The target was uS17, a protein of the bacterial small ribosomal subunit. Its site comprised a patch of β-strands and the neighbouring loops, and the binder was an antibody Fv.

Target sequence: MTAEISSKLHHRVIGIVVSHKPQKTAVVKVVNQIVHPKYKKRYTIYSKYSAHDPNNICKEGDKVEIIPSKPFSKTKRFAVVRVIE

Starting design: VH: DVQLQESGPSLVKPSQTLSLTCSVTGDSSALYQWSWIRKFPGNRLEYMGYVNLYGYTEYNPSLKSRISITRDTSKNQYYLDLNSVTTEDTATYYCANLARSYWGQGTLVTVSA VL: DIVLTQSPATLSVTPGNSVSLSCRASQSVQDFLHWYQQKSHESPRLLIKAASTLMSGIPSRFSGSGSGTDFTLSINSVETEDFGMYFCQQPLHSPTTFGGGTKLEIK

The predicted pose of the binder on its target:
Amino acid sequence: MTAEISSKLHHRVIGIVVSHKPQKTAVVKVVNQIVHPKYKKRYTIYSKYSAHDPNNICKEGDKVEIIPSKPFSKTKRFAVVRVIE
Amino acid sequence: DVQLQESGPSLVKPSQTLSLTCSVTGDSSALYQWSWIRKFPGNRLEYMGYVNLYGYTEYNPSLKSRISITRDTSKNQYYLDLNSVTTEDTATYYCANLARSYWGQGTLVTVSA
Amino acid sequence: DIVLTQSPATLSVTPGNSVSLSCRASQSVQDFLHWYQQKSHESPRLLIKAASTLMSGIPSRFSGSGSGTDFTLSINSVETEDFGMYFCQQPLHSPTTFGGGTKLEIK
Repeated sequence: MTAEISSKLHHRVIGIVVSHKPQKTAVVKVVNQIVHPKYKKRYTIYSKYSAHDPNNICKEGDKVEIIPSKPFSKTKRFAVVRVIE
Repeated sequence: DVQLQESGPSLVKPSQTLSLTCSVTGDSSALYQWSWIRKFPGNRLEYMGYVNLYGYTEYNPSLKSRISITRDTSKNQYYLDLNSVTTEDTATYYCANLARSYWGQGTLVTVSA
Repeated sequence: DIVLTQSPATLSVTPGNSVSLSCRASQSVQDFLHWYQQKSHESPRLLIKAASTLMSGIPSRFSGSGSGTDFTLSINSVETEDFGMYFCQQPLHSPTTFGGGTKLEIK
């Protein structure tokens, strides 16, 4: 389970900004569907990532690409690469 | 409000490098990335690539070996270099922020011997 | 690359009549489909975001519909200022692509 989910975290991930409460941080929700390797059923997995947004540019509802980056804190390990229209 | 303006030569010879500048004025603090788009004769648009506020770039694969997009944050300027041009690179070039729908006026660059 | 096919290539219309412009994607772009207008000697102007969201300042005679692969821009009661090029654009799949455009011209 965890290994398959981790292998789906690629170089760039697309998600929706659901919160920007912390300064310089966009909380990004990513929706993935995976097939359980043993049971062959589809599951929807919601992951939230704290992504660095240094100029507080992102707004709730923006669709964004994020990438793994140097940790900005223990929980902020991603950066916003661009805002998708 | 934000304003984008392209500048550079209007005529470039084949095999040379096409170099353009995008100058950004106004409050650009809400912009995350700056893109270059070109319009060919016949009205076909092509997305060329972007640079973001970290300096991270992504280019259209069709141009990857020839294109460079850079920035000078102290001047709030963004640059396009397109190497080894041919007459097929004749187009109107725009700088833009597509996420917030800001476009420059566009500049026509003709590649001709 | 995602190919956006716009039809018709040219659409001749008498002002006051209504028209529909088509954009078809080679694979699903969900609702990530934008419509631009470009008049002669002007920069593109965003009309419709995300298939159906009318941008601020755009006349209500413009509307968009569709999802997945098939999208329509509708102009109810075309005005003389509406003549020009119309492009669809998808930002979802890299690289970003544009449709070939529809020229709206006076009949």

All structures and binding outcomes here came from computational prediction, and none was measured in an assay. Residues are numbered sequentially along each chain, not by an antibody scheme. Binder residues carry VH or VL, and all others belong to the target.

## Candidate 1: VL Phe32→His

One would expect the VL Phe32→His variant to bind more weakly than the starting design, the first running best. In CDR-L1, the phenylalanine had rested against Lys63 and Ile84. The variant could not be placed reliably, but a smaller, polar ring probably suited those aliphatic surfaces less well.

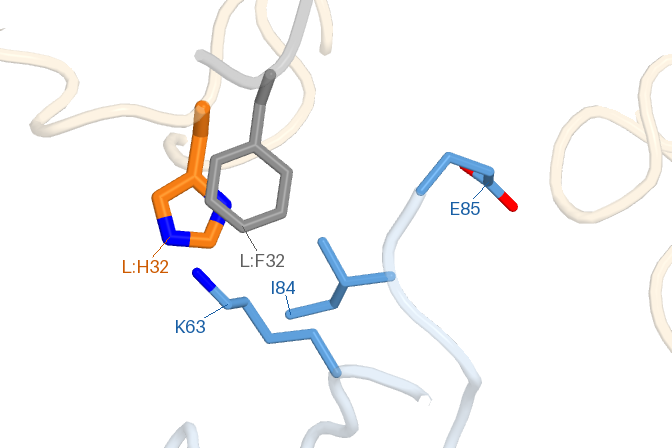
VL Phe32→His near Lys63, Ile84 and Glu85, with the old side chain gray, the new one orange and target residues blue. Dashes in these pictures mark polar contacts in a single prediction; the discussion ignores those that don't recur across predictions.

## Candidate 2: VH Tyr32→Phe

VH Tyr32→Phe was predicted to bind more tightly than the running best and was carried forward. This CDR-H1 ring stayed against Ile57, Val80, Val81 and Val83, while exchanging contact with Asp53 for Arg82. Removing the hydroxyl plausibly avoided the cost of burying a polar group in a hydrophobic patch.

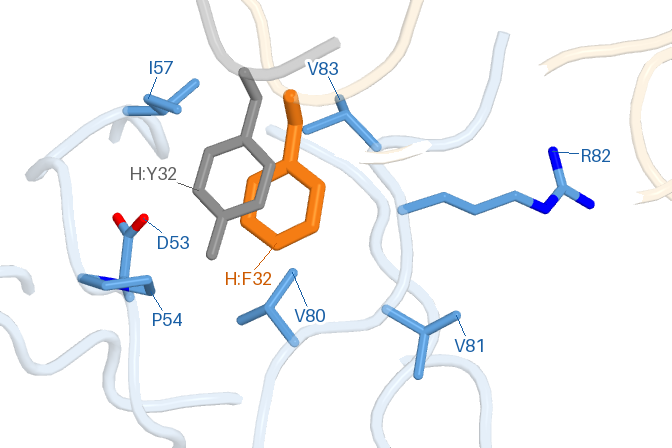
VH Tyr32→Phe with Asp53, Ile57 and Val80 to Val83.

## Candidate 3: VH Gln33→Asn, VH Tyr54→Leu, VL Pro91→Ala

With VH Gln33→Asn, VH Tyr54→Leu and VL Pro91→Ala together, binding was expected to fall sharply relative to the running best. VH Gln33 had touched Arg82 and hydrogen-bonded to the Val83 backbone, and VH Tyr54 had covered Pro54. VL Pro91 had met Ile84, with its backbone bonded to Arg82. All three side chains became smaller, but the variant's placement was uncertain and no single mutation could be blamed.

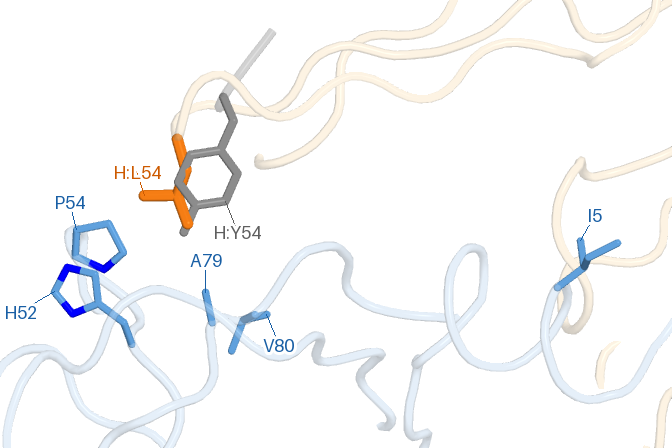
VH Tyr54→Leu with His52, Pro54, Ala79 and Val80.

## Candidate 4: VH Ser35→Phe

Predicted binding was impaired by VH Ser35→Phe relative to the running best. The CDR-H1 serine had made no consistent target contact, and the phenylalanine only grazed Arg82. The contacts did not explain the loss, though the ring may have crowded neighbouring binder residues.

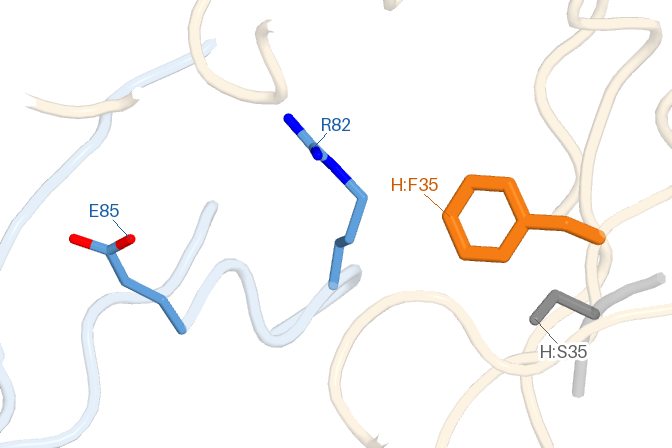
VH Ser35→Phe with Arg82 and Glu85.

## Candidate 5: VH Arg100→Tyr

The VH Arg100→Tyr mutation greatly decreased predicted affinity compared with the running best. From CDR-H3, the arginine had formed a salt bridge with Asp62 and a hydrogen bond to the Ile57 backbone. No dependable binding mode emerged for the variant. Neutral tyrosine could not keep the charge pair, which likely contributed to the loss.

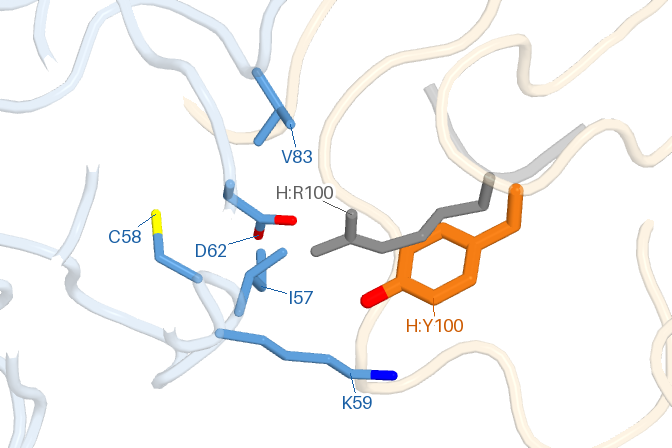
VH Arg100→Tyr, laid onto the earlier design's pose, with Ile57, Lys59 and Asp62.

## Candidate 6: VH Tyr50→Gly, VH Glu58→Asp, VH Leu98→Ile

This candidate combined VH Tyr50→Gly, VH Glu58→Asp and VH Leu98→Ile, and was computed to bind far more weakly than the running best. Previously, VH Tyr50 lay against Arg82, VH Glu58 paired with Arg12, and VH Leu98 brushed Glu85. The new complex was too uncertain to interpret. Removing the ring and shortening the acid could both have loosened the hold on the arginines, but their effects were not separable.

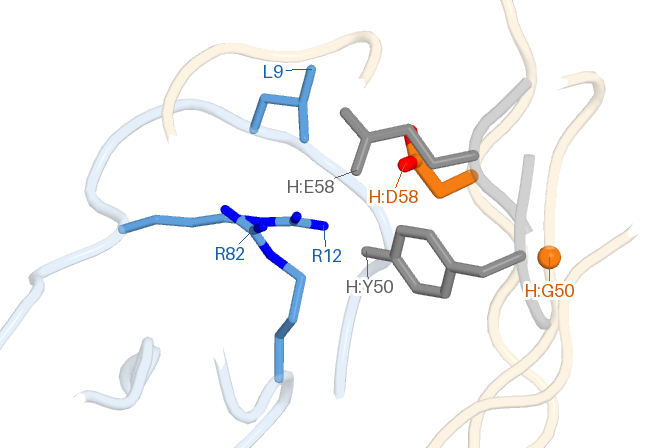
VH Glu58→Asp and VH Tyr50→Gly with Leu9, Arg12 and Arg82.

## Candidate 7: VH Tyr50→Asn, VH Leu53→Lys, VL Asp31→Glu

One would expect the variant with VH Tyr50→Asn, VH Leu53→Lys and VL Asp31→Glu to bind much more weakly than the running best. The original residues had, respectively, contacted Arg82, covered Pro54 and formed a salt bridge with Lys63. Again the binder could not be placed with confidence. Losing VH Tyr50 was common to this candidate and the previous one, suggesting that the ring mattered without proving it.

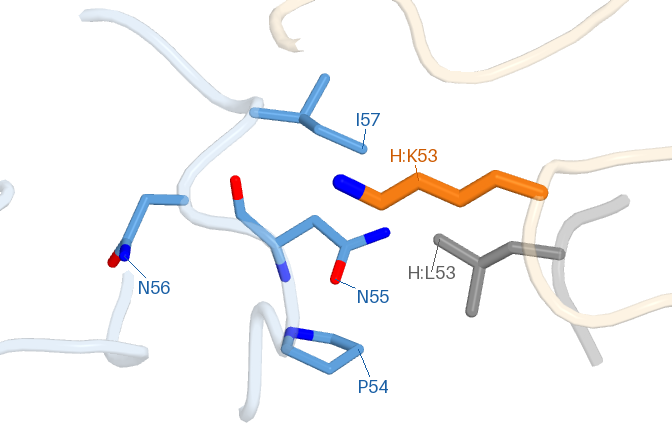
VH Leu53→Lys, laid onto the earlier design's pose, with Pro54, Asn55 and Ile57.

## Candidate 8: VL Ser94→Tyr

VL Ser94→Tyr was predicted to bind about as well as the running best and was not kept. The CDR-L3 serine had skimmed Arg12, and the tyrosine made only light contact with Arg12 and Arg82. The backbone hydrogen bond from VL Pro91 to Arg82 disappeared, so the added bulk apparently brought no net benefit.

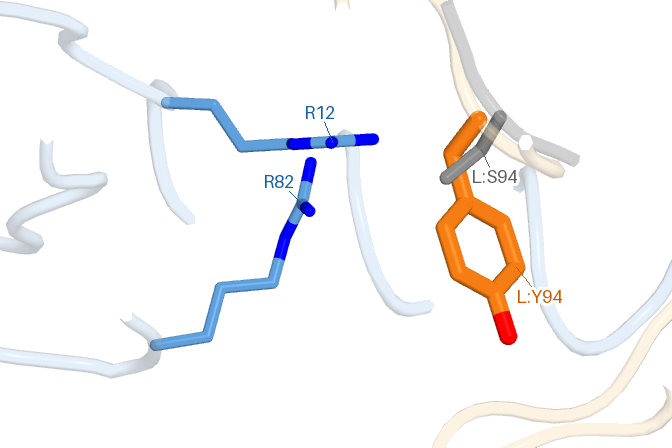
VL Ser94→Tyr with Arg12 and Arg82.

## Candidate 9: VH Asn52→Arg

With VH Asn52→Arg, binding was expected to decrease relative to the running best. The CDR-H2 asparagine had hydrogen-bonded to the Val81 backbone, whereas arginine only brushed Val81 and Arg82. The binder shifted, gaining hydrogen bonds to Glu85 and Asn55 but pulling VH Phe32 off Val80 and Val81. A long cation beside Arg82 was probably a poor substitute for the short amide.

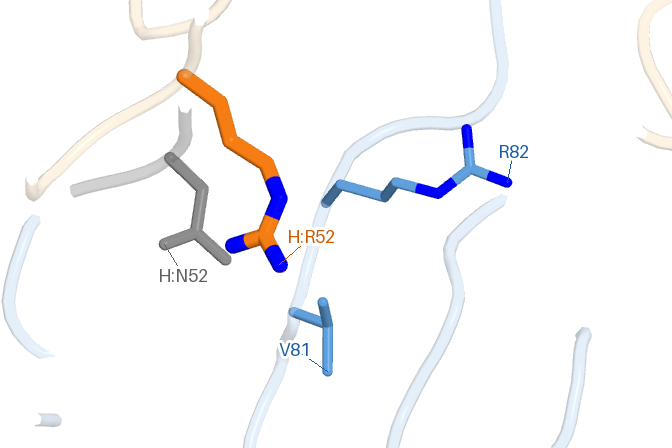
VH Asn52→Arg with Val81 and Arg82.

## Candidate 10: VL Thr96→Asp

Predicted binding was improved by VL Thr96→Asp, and this candidate became the running best. The CDR-L3 threonine had lacked a steady target contact, but aspartate formed salt bridges with both Arg12 and Arg82. The binder repositioned, and the VL Pro91 backbone gained a hydrogen bond to Arg12. Placing a carboxylate within reach of both positive charges was the likely source of the gain.

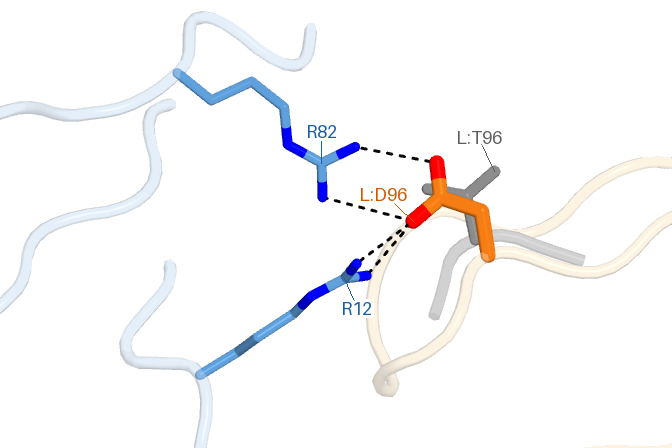
VL Thr96→Asp with Arg12 and Arg82, showing the old binder laid onto the new pose.

## Candidate 11: VH Thr57→Pro

The VH Thr57→Pro mutation lowered predicted affinity compared with the running best. Neither residue engaged the target consistently, yet the binder moved. CDR-H2 picked up contacts with Thr2, Ile5 and Ile57, while VH Phe32 left Val80, Val81 and Val83. Proline may have distorted the loop's backbone at the expense of the hydrophobic anchor.

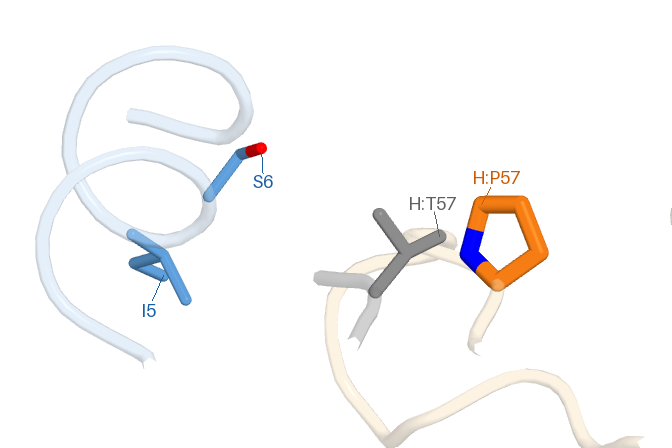
VH Thr57→Pro with Ile5 and Ser6.

## Candidate 12: VH Tyr56→Leu

This candidate carried VH Tyr56→Leu and was computed to bind about as strongly as the running best, which it did not replace. The CDR-H2 tyrosine had lain against Ile67 and Val81, while leucine met Ile5, Ser6 and Leu9 near the target's N-terminus. VH Tyr54 also engaged that segment, but VL Pro91 and VL Asp96 lost their bonds to Arg12. The gains and losses seemed to cancel.

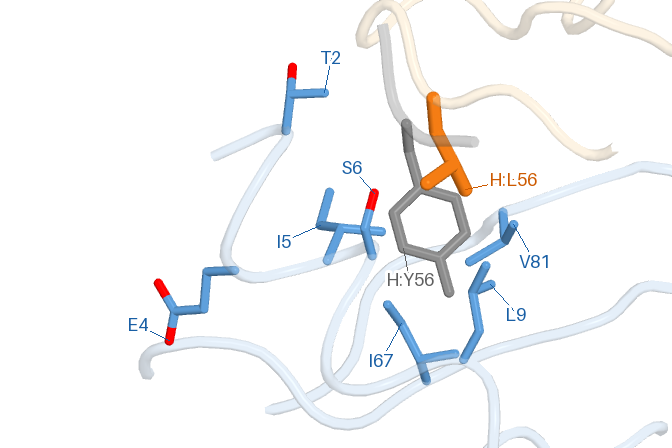
VH Tyr56→Leu with Ile5, Ser6, Leu9, Ile67 and Val81.

## Candidate 13: VL Ala50→Tyr

One would expect the VL Ala50→Tyr variant to bind more weakly than the running best. In CDR-L2, tyrosine made fuller contact with Lys63 and Glu85 than alanine had, but VL His34 lost its hydrogen bond to Glu85. The extra surface apparently did not repay the lost polar interaction.

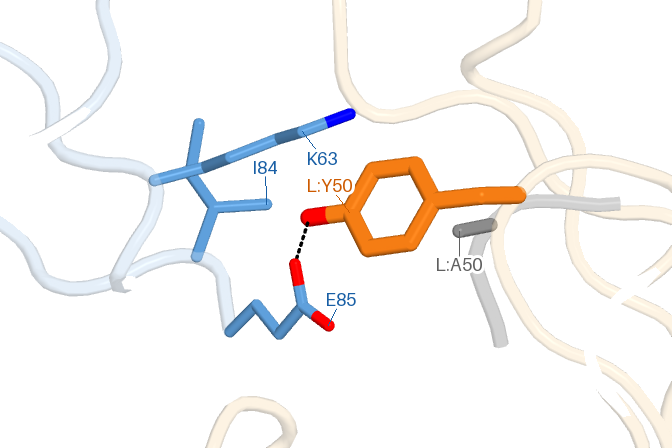
VL Ala50→Tyr with Lys63, Ile84 and Glu85.

## Candidate 14: VL His34→Arg

VL His34→Arg was predicted to bind roughly as well as the running best and was set aside. The CDR-L1 histidine had touched and hydrogen-bonded to Glu85. Arginine formed a salt bridge there and bonded to the Ile84 backbone, while VH Tyr56 gained a bond to Arg12. Lost contacts elsewhere, from VH Tyr56 to Ile67, VL Pro91 to Arg12 and VL Leu92 to Ile14, may have offset these gains.

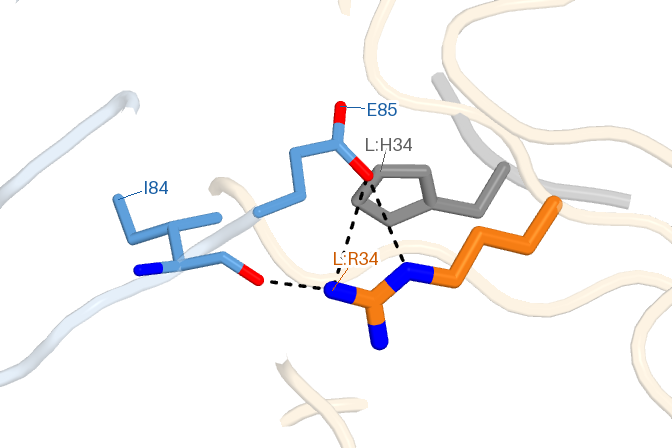
VL His34→Arg with Ile84 and Glu85.

## Candidate 15: VH Glu58→Gly

With VH Glu58→Gly, binding was expected to decrease relative to the running best. The CDR-H2 glutamate had formed a salt bridge with Arg12 while sitting near the like-charged Glu65, and glycine made no lasting contact. The attraction appeared to have been worth more than relief from the repulsion, although added backbone flexibility could also have played a part.

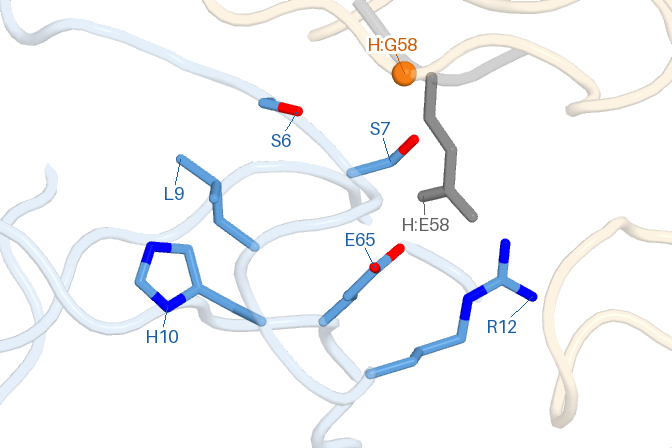
VH Glu58→Gly with His10, Arg12 and Glu65.

## Candidate 16: VH Gln33→Asp, VH Leu53→His, VL His93→Phe

Under VH Gln33→Asp, VH Leu53→His and VL His93→Phe, predicted binding improved on the running best, and all three were carried forward. VH Asp33 retained the glutamine's Arg82 contact and hydrogen bond to the Val83 backbone, now with a charge complementary to the arginine. VH His53 settled against Pro54, Asn55 and Ile57, which leucine had only grazed, and hydrogen-bonded to Asn55.

VL Phe93 met His11, and the backbone bond to Arg12 passed from that position to VL Leu92. VH Phe32 added Cys58 and Arg82, while VL Pro91 lost its bond to Arg82 and VL Leu92 left Ile14. The benefit could not be assigned to any one mutation.

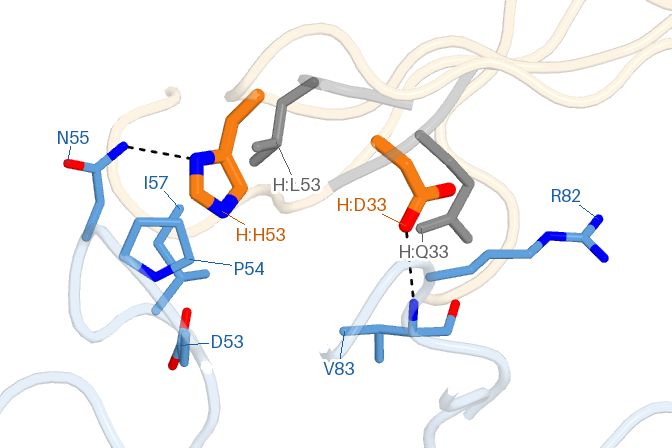
VH Leu53→His and VH Gln33→Asp with Pro54, Asn55, Ile57, Arg82 and Val83.

## Candidate 17: VH Ser28→Pro

The VH Ser28→Pro mutation left predicted affinity about level with the running best and was not kept. Neither residue made steady contact with the target, so this part of CDR-H1 seemed to tolerate a stiffer backbone without benefiting from it.

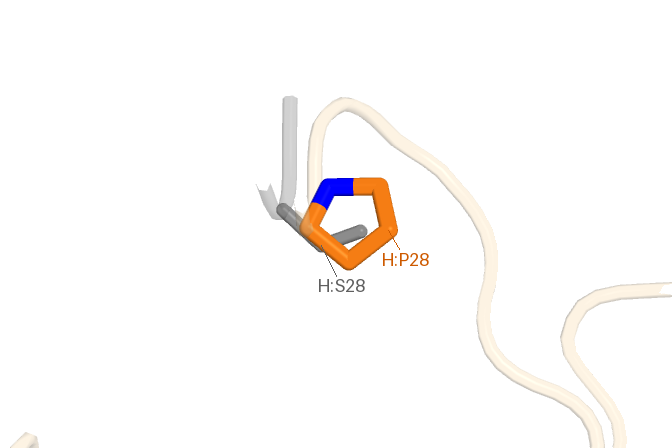
VH Ser28→Pro, with no target residue close enough to be drawn.

## What the predictions favored

The overall best was candidate 16, carrying VH Tyr32→Phe, VH Gln33→Asp, VH Leu53→His, VL His93→Phe and VL Thr96→Asp. It was predicted to bind far better than the starting design, with moderate confidence in the modelled interface.

Final design: VH: DVQLQESGPSLVKPSQTLSLTCSVTGDSSALFDWSWIRKFPGNRLEYMGYVNHYGYTEYNPSLKSRISITRDTSKNQYYLDLNSVTTEDTATYYCANLARSYWGQGTLVTVSA VL: DIVLTQSPATLSVTPGNSVSLSCRASQSVQDFLHWYQQKSHESPRLLIKAASTLMSGIPSRFSGSGSGTDFTLSINSVETEDFGMYFCQQPLFSPDTFGGGTKLEIK

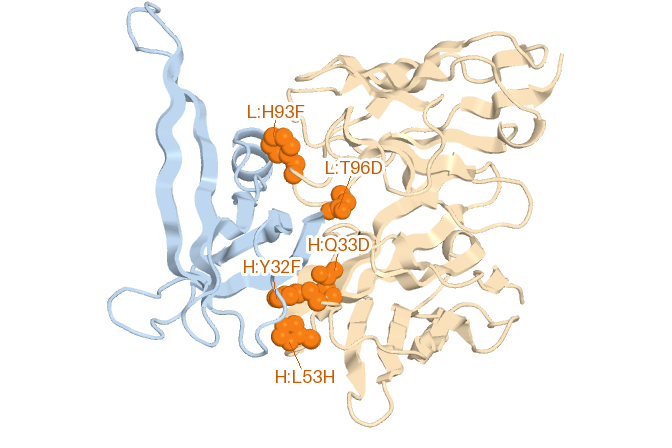
The whole final complex, with the target pale blue, the binder pale orange and side chains that differ from the start as orange spheres.

The predictions favored a nonpolar ring at VH position 32, seated against Ile57, Cys58 and Val80 to Val83. They also favored acids facing the target's arginines, with VL Asp96 reaching Arg12 and Arg82 and VH Glu58 pairing with Arg12. Short polar side chains at VH positions 33 and 52 bonded to the target's strand backbone. Rings at VH positions 50 and 53 and VL position 93 covered Arg82, the Pro54 loop and His11, respectively, though none was tested alone.

The predictions also favored keeping VL Phe32 and VH Arg100, although by the final model the former had moved to Ile14 and the latter showed no steady contact. They argued against large side chains at VH positions 35 and 52 or VL position 50, proline at VH position 57, and removal of the acid at VH position 58. New contacts were generally of little predicted value when they displaced the hydrophobic anchor or existing polar bonds.